Variants of an antibody Fv designed against a Thermoproteus CopG/MetJ family regulator

The target was a CopG/MetJ family transcriptional regulator from Thermoproteus. The site comprised a helix rich in charged residues, a neighbouring strand and adjoining loop positions.

Target sequence: MRRFGVSLPDDLARAVDSIAEELGVTRSAVVAQAVASFVQEYRGHLKSGHICLGAVLSLTEGMEAVGEIMEKYRDLIANYSHIHLGEKCISVFVVQGDGQKIGEFLMGLSEKAAKTFFTPIE

Starting Fv: VH: QVQLVQSGAEVKKPGSSVKVSCKASGGTFSNLLISWVRQAPGQGLEYLGYILLDPGYTRYNQKFKGRVTITADKSTSTAYMELSSLRSEDTAVYYCARNQEGENPFIPLPYWGQGTMVTVSS VL: DVVMTQSPLSLPVTLGQPASISCRSSQSLVDSNGINFLYWFQQRPGQSPRRLIYKASNRDSGVPDRFSGSGSGTDFTLKISRVEAEDVGVYYCMQSLESPLTFGQGTKLEIK

The two are predicted to dock like this:
Amino acid sequence: MRRFGVSLPDDLARAVDSIAEELGVTRSAVVAQAVASFVQEYRGHLKSGHICLGAVLSLTEGMEAVGEIMEKYRDLIANYSHIHLGEKCISVFVVQGDGQKIGEFLMGLSEKAAKTFFTPIE
Amino acid sequence: QVQLVQSGAEVKKPGSSVKVSCKASGGTFSNLLISWVRQAPGQGLEYLGYILLDPGYTRYNQKFKGRVTITADKSTSTAYMELSSLRSEDTAVYYCARNQEGENPFIPLPYWGQGTMVTVSS
Amino acid sequence: DVVMTQSPLSLPVTLGQPASISCRSSQSLVDSNGINFLYWFQQRPGQSPRRLIYKASNRDSGVPDRFSGSGSGTDFTLKISRVEAEDVGVYYCMQSLESPLTFGQGTKLEIK
Repeated sequence: MRRFGVSLPDDLARAVDSIAEELGVTRSAVVAQAVASFVQEYRGHLKSGHICLGAVLSLTEGMEAVGEIMEKYRDLIANYSHIHLGEKCISVFVVQGDGQKIGEFLMGLSEKAAKTFFTPIE
Repeated sequence: QVQLVQSGAEVKKPGSSVKVSCKASGGTFSNLLISWVRQAPGQGLEYLGYILLDPGYTRYNQKFKGRVTITADKSTSTAYMELSSLRSEDTAVYYCARNQEGENPFIPLPYWGQGTMVTVSS
Repeated sequence: DVVMTQSPLSLPVTLGQPASISCRSSQSLVDSNGINFLYWFQQRPGQSPRRLIYKASNRDSGVPDRFSGSGSGTDFTLKISRVEAEDVGVYYCMQSLESPLTFGQGTKLEIK
């Protein structure tokens, strides 16, 4: 068993504590399960040589420019919509392509957006 | 369906500028991309560049770098193409074209305006 | 720039007969996902261009079934199974894989 420490935002750390107490397990068990879930999802969809189909939501405040990232990864985009909800903007992408390239696209969007979500479809 | 209506024909002197408008009407959507293509008399088609109206991202054919400026007014769904330092070889019909709503906006040139004849003569 | 070469440049066809237009690119137009960034346009006399085919083989909405696109990589073909009088015009191929977008020289289809 390898041991290492992590730093978490206070609200996330309290959430981990709460979940551990609720489930009757240690904090380390909660973190280990969360990491296992993330690693499995990442390896299943966002790896080189894997063709992935999924949806991406990118949330920004105001008119944030993501056009450069969209053009760089345009070969992945099957569909795109952009929606204004007051001062917030939502960009919705359907993506299909190499999983590693989709991962790069998500990282690029995350640098420009308040939040980016990815949901694999298959 | 959204229609594209361009401004009227223009006659210009060498060294001057022209600004052609392209108004999208007949619908609403959040991902309007307007491209510009020209056709000299008896010649083929030549790409100038595009603007994605929201978030305002532009890309130009480097052949026209420094002479072409593409802008937009999102509130009226109108794009503008300005070509400066006009020469006789800039005499052409200038077309705008737009993307299909709900698809990847970078799938090019599905719907075209009626064209704007620009004549450059002394 | 990617050079797009069409053949033939002039195509006289008898009504009701098939027509075939070839387009060759100076480099492959297929991306890492197997998608060919090749498009076909029709320009009838005195009109704006109209897209017929996108991504090499997909017919746009409202385009008659007699039009079909095929090919991959560097060699592409537009076929009209049975030419009608309304098909007269100039046909262009175009690539969008590399900037700037570039068109072929055009193929003028006429009824003989």

Binder residues are labelled HC (heavy chain) or LC (light chain), and numbering is sequential along each chain. All structures and changes in binding were computed, and none was measured. Each candidate was made from, and compared with, the best design at that point, called the parent sequence.

With HC glycine 102 changed to lysine, the Fv was predicted to bind less readily. The glycine backbone had hydrogen-bonded to target Asn79. The candidate could not be placed reliably on the target, perhaps because a long side chain hindered this close approach.

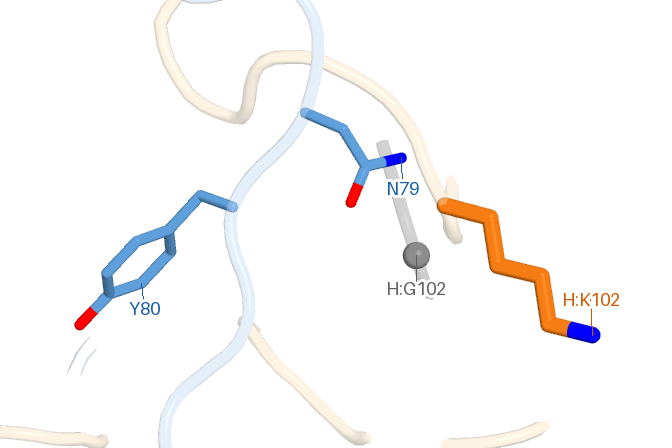
HC glycine 102 to lysine (old side chain gray, new orange), with target Asn79 and Tyr80 in blue. Only one of the repeated predictions is pictured each time, with dashes for its possible hydrogen bonds; the text goes by what most predictions agree on, which may be fewer bonds.

Given HC tyrosine 50 to arginine, the candidate was expected to fall short of the parent sequence. The tyrosine had hydrogen-bonded to target Glu71. Although arginine offered a complementary charge, no dependable binding arrangement emerged.

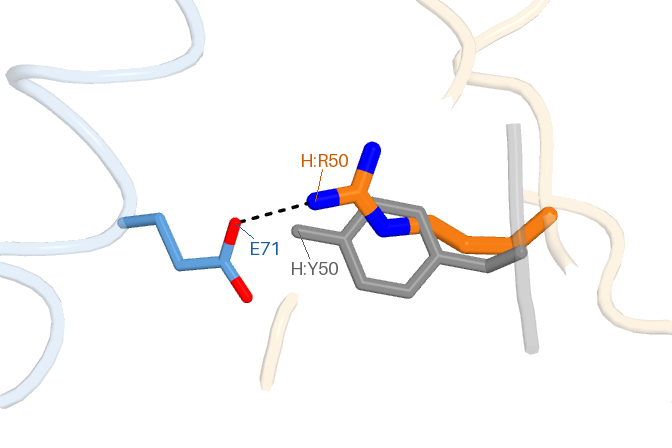
HC tyrosine 50 to arginine, with target Glu71.

For HC aspartate 54 to leucine, predicted binding was essentially unaffected, and the replacement was not kept. Leucine still lay against target His82 and His84, but traded the hydrogen bond to His84 for one from its backbone to target Tyr80. Contacts also shifted elsewhere, without net benefit.

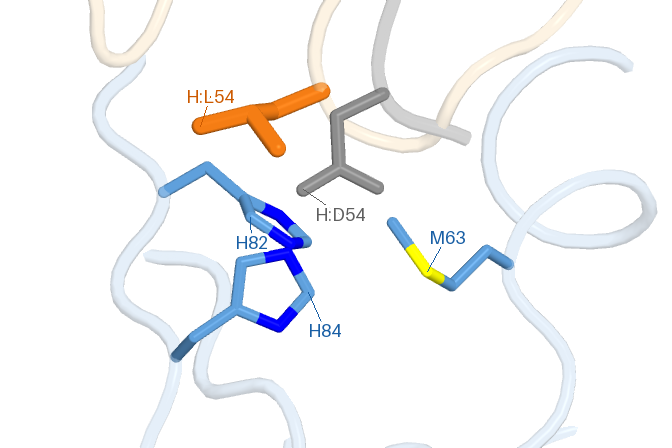
HC aspartate 54 to leucine, with target Met63, His82 and His84.

Carrying HC phenylalanine 106 to glutamine, the Fv was predicted to bind less readily. The ring had rested against Met70, Glu71 and Arg74 of the target helix. A flexible amide probably covered their nonpolar portions poorly, although the new complex was too uncertain to show this.

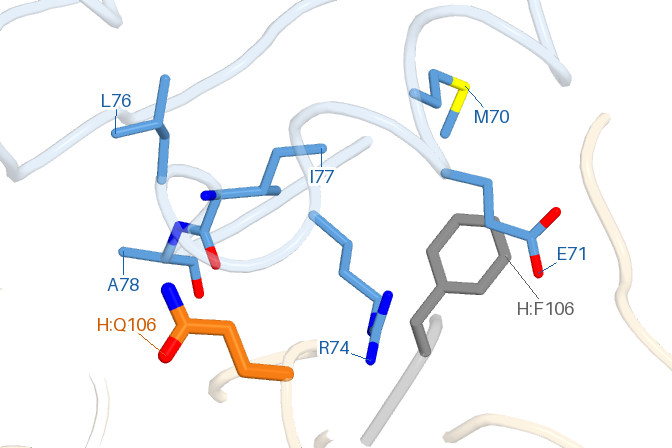
HC phenylalanine 106 to glutamine, overlaid on the parent pose, with target Met70, Glu71 and Arg74.

The candidate combining HC asparagine 31 to leucine with HC aspartate 54 to isoleucine was expected to roughly equal the parent sequence, which was retained. HC Leu31 lost the asparagine's hydrogen bond to the target Tyr80 backbone and lay against Ser81 and His82. HC Ile54 gave up target His84 but bonded to Tyr80 through its backbone, a possible compensation.

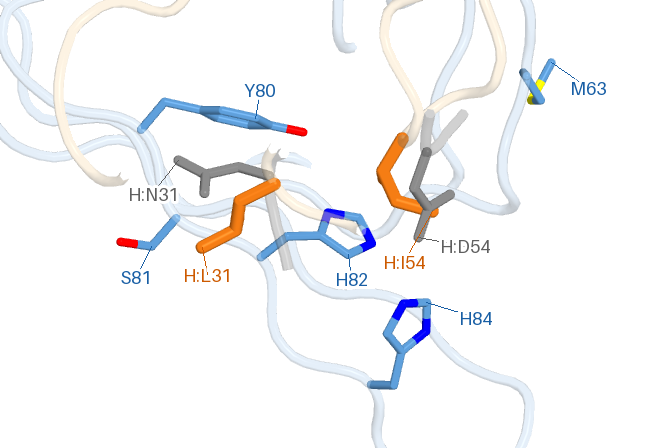
HC asparagine 31 to leucine and aspartate 54 to isoleucine, with target Tyr80, Ser81, His82 and His84.

For LC asparagine 33 to lysine with LC phenylalanine 37 to lysine, computed binding was about the same, and neither was kept. LC Lys33 hydrogen-bonded to the backbone of target Asp75, which the asparagine had only grazed. LC Lys37 replaced ring packing against that aspartate with a salt bridge. The cost of stripping water from these charges may have cancelled their attraction.

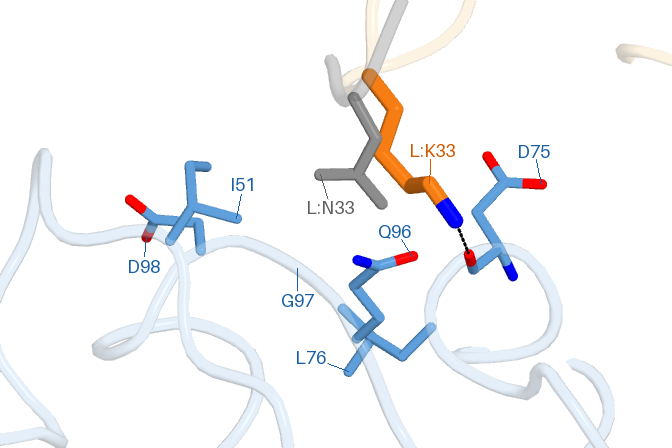
LC asparagine 33 to lysine, with target Asp75, Leu76 and nearby residues.

With HC proline 105 to glutamate and LC aspartate 31 to lysine, the Fv was predicted to bind less readily. The proline had leaned on target Tyr80, while the aspartate had sat near the like charge of target Asp75. No reliable complex was obtained. Losing the rigid proline may have outweighed any relief of repulsion, but the effects were not separated.

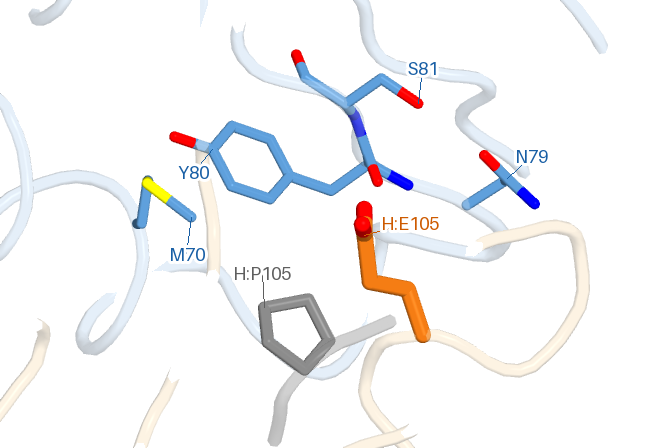
HC proline 105 to glutamate, overlaid on the parent pose, with target Met70, Asn79, Tyr80 and Ser81.

Given HC asparagine 31 to leucine and HC phenylalanine 106 to glutamate, the candidate was expected to trail the parent sequence. The original residues had contacted target Tyr80 and the helix, respectively, and the new contacts could not be assigned. The earlier glutamine result cast suspicion on the lost ring, here exchanged for a negative charge near target Glu71.

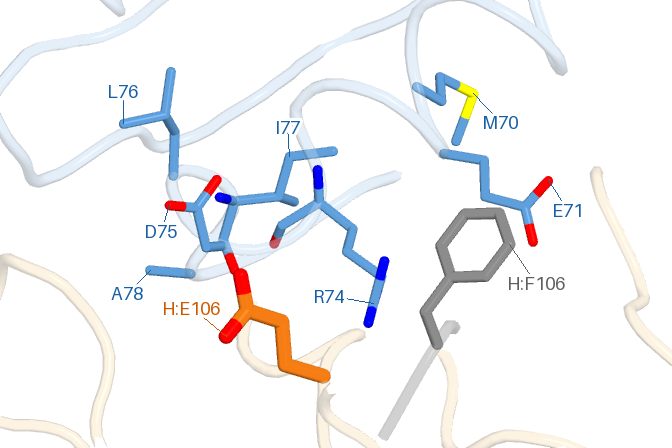
HC phenylalanine 106 to glutamate, overlaid on the parent pose, with target Met70, Glu71 and Arg74.

For HC asparagine 104 to serine with LC aspartate 31 to asparagine, predicted binding improved, and both entered the parent sequence. Serine kept the hydrogen bond to the target Ile77 backbone, lost that to Arg74 and paired its main chain with Ala78. LC Asn31 scarcely reached target Asp75 but removed the like charge beside it. That relief plausibly helped, although neither replacement was tested alone.

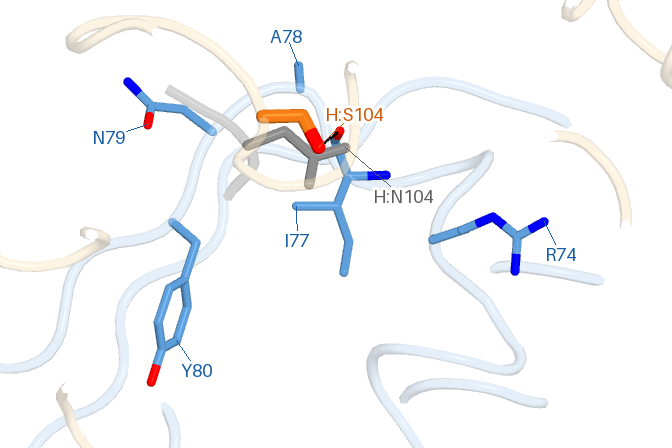
HC asparagine 104 to serine, with target Arg74, Ile77 and Ala78.

Bearing HC tyrosine 50 to alanine and LC phenylalanine 37 to leucine, the Fv was predicted to bind far less readily. Alanine could not supply the hydrogen bond to target Glu71, and leucine removed the ring beside target Asp75. The placement was unresolved, and either loss could have contributed.

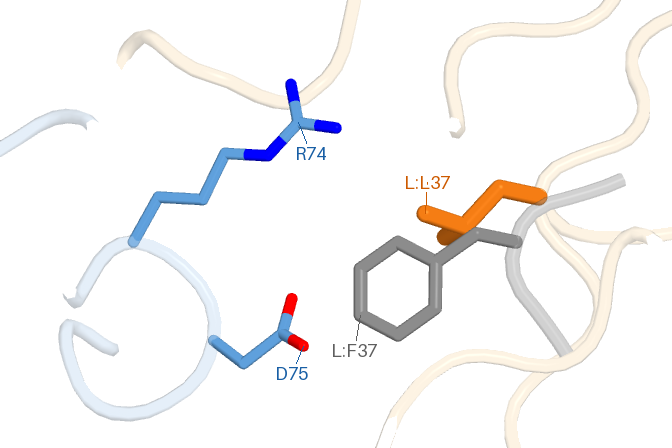
LC phenylalanine 37 to leucine, with target Arg74 and Asp75.

Given HC phenylalanine 106 to glutamine in the updated background, the candidate was expected to fall far short of the parent sequence. The ring had still covered target Met70 and Arg74, and without it the Fv again found no well-defined position, consistent with a role as a hydrophobic anchor.

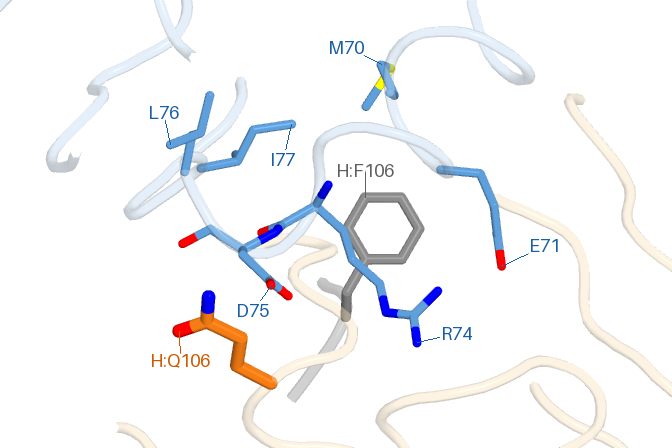
HC phenylalanine 106 to glutamine, overlaid on the parent pose, with target Met70, Glu71, Arg74 and Asp75.

For HC aspartate 54 to glycine, modelled binding improved, and the replacement was carried forward. Side-chain contacts with target His82 and His84 gave way to a hydrogen bond from the glycine backbone to His82. HC Asn31 moved its bond from the backbone of target Tyr80 to that of His82, and HC Tyr57 regained a bond to target Glu71. Glycine's small size and flexibility may have let the loop settle as aspartate, leucine and isoleucine had not.

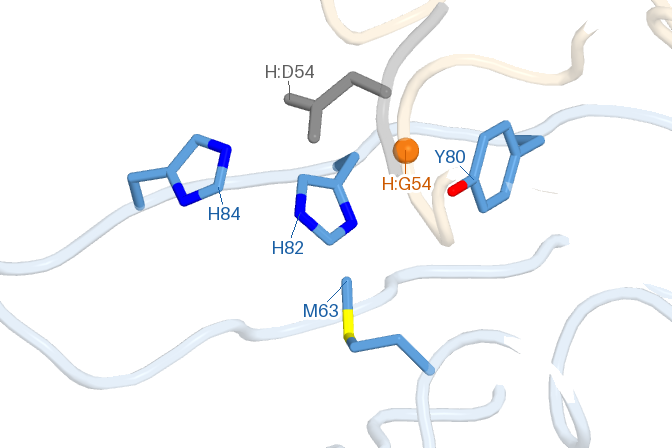
HC aspartate 54 to glycine, with target Tyr80, His82 and His84.

With HC tyrosine 50 to arginine in this background, the Fv was predicted to bind far less readily. A salt bridge replaced the hydrogen bond to target Glu71, so the contacts did not explain the loss. The tyrosine's shape may have mattered more than charge, particularly as HC Arg59 already paired with that glutamate.

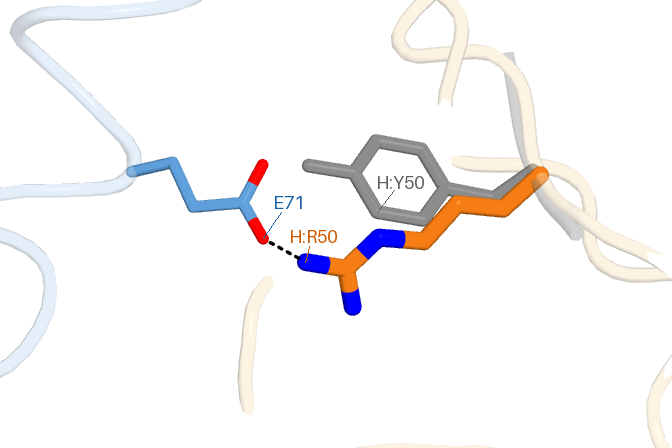
HC tyrosine 50 to arginine, beside target Glu71.

The candidate with HC glycine 54 to valine and HC glutamate 103 to glutamine was expected to fall far below the parent sequence. Valine pressed against target His82, and the hydrogen bonds from its backbone and from HC Asn31 switched from His82 to target Tyr80. HC position 103 stayed marginal to the interface. This suggested that valine undid the arrangement glycine allowed, though the glutamine could not be excluded as a cause.

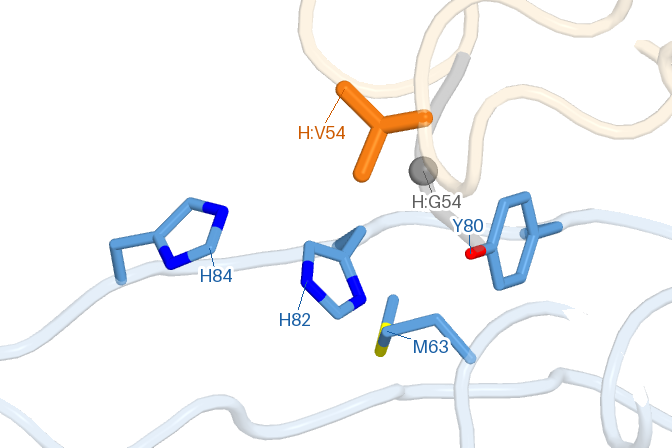
HC glycine 54 to valine, with target Tyr80, His82 and His84.

For HC proline 55 to threonine with HC tyrosine 57 to asparagine, predicted binding suffered. Threonine only brushed target Met63 and Gly67, where proline had packed. Asparagine kept contact with Gly67 but lost the tyrosine's reach to target Glu64, Glu68 and Glu71. Together they probably covered the helix less well.

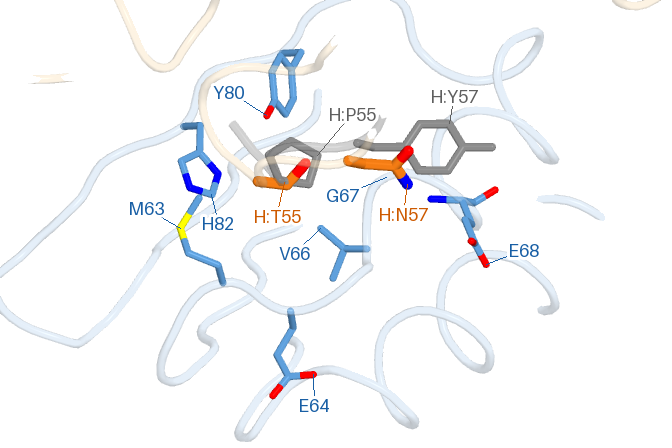
HC proline 55 to threonine and tyrosine 57 to asparagine, with target Met63, Glu64, Gly67 and Glu68.

Given HC tyrosine 57 to alanine and HC phenylalanine 106 to serine, the candidate was expected to lag far behind the parent sequence. The rings had lain along the target helix from Glu64 to Arg74. Small side chains presumably could not fill that space, and no trustworthy complex was modelled.

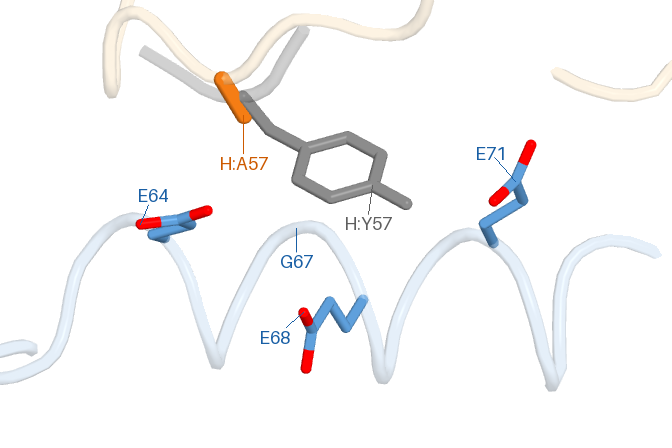
HC tyrosine 57 to alanine, overlaid on the parent pose, with target Glu64, Gly67, Glu68 and Glu71.

With HC leucine 53 to valine and HC serine 104 to asparagine, the Fv was predicted to bind more readily, and both were kept. The restored asparagine recovered its bond to the target Arg74 backbone and its packing against Ile77, while the bonds to Ile77 and Ala78 persisted. Neither residue at HC position 53 touched the target consistently, but an indirect contribution remained possible.

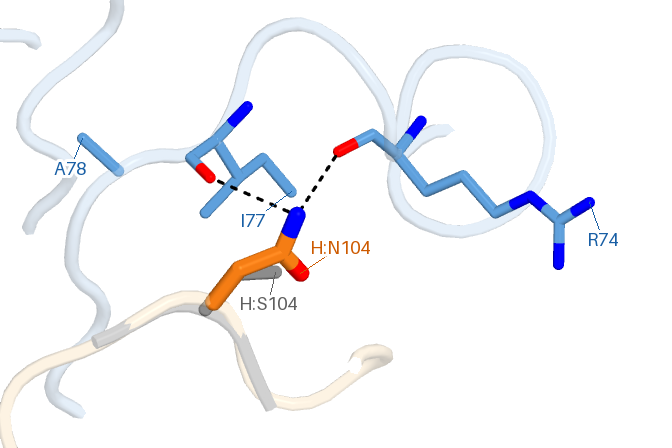
HC serine 104 to asparagine, with target Arg74, Ile77 and Ala78.

This candidate was the best overall and was predicted to bind far better than the starting Fv, with moderate confidence in the modelled interface. Its net replacements were HC leucine 53 to valine, HC aspartate 54 to glycine and LC aspartate 31 to asparagine.

Final Fv: VH: QVQLVQSGAEVKKPGSSVKVSCKASGGTFSNLLISWVRQAPGQGLEYLGYILVGPGYTRYNQKFKGRVTITADKSTSTAYMELSSLRSEDTAVYYCARNQEGENPFIPLPYWGQGTMVTVSS VL: DVVMTQSPLSLPVTLGQPASISCRSSQSLVNSNGINFLYWFQQRPGQSPRRLIYKASNRDSGVPDRFSGSGSGTDFTLKISRVEAEDVGVYYCMQSLESPLTFGQGTKLEIK

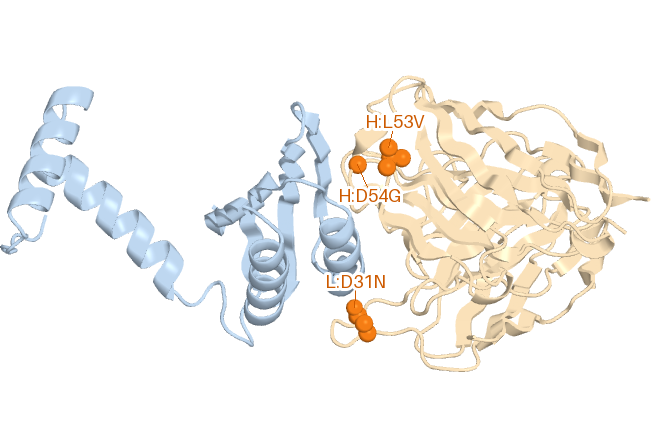
The final complex, with the target pale blue, the binder pale orange and side chains that differ from the start as orange spheres.

Along the target helix, the predictions favored aromatic and nonpolar cover: HC Phe106 over Met70, Glu71 and Arg74, HC Tyr57 along Glu64 to Glu71, HC Leu52 on Met70 and HC Pro55 on Gly67. Target Glu71 took hydrogen bonds from HC Tyr50 and Tyr57 and a salt bridge from HC Arg59. The backbones of LC Ser96 and Leu97 held target Arg74, and neutral LC Asn31 bonded to target Asp75.

Along the strand and adjoining loop, they favored backbone hydrogen bonding and a close fit. Small polar HC Ser30 and Asn31, together with HC Gly54, engaged target His82. HC Asn104 bonded to the target backbone at Arg74, Ile77 and Ala78, HC Pro105 rested on target Tyr80, and framework HC Lys74 reached target His84. The predictions argued against polar replacements of HC Phe106, arginine at HC 50, lysine at HC 102 and bulk at HC 54. Despite the acidic helix, no candidate that introduced lysine or arginine improved predicted binding.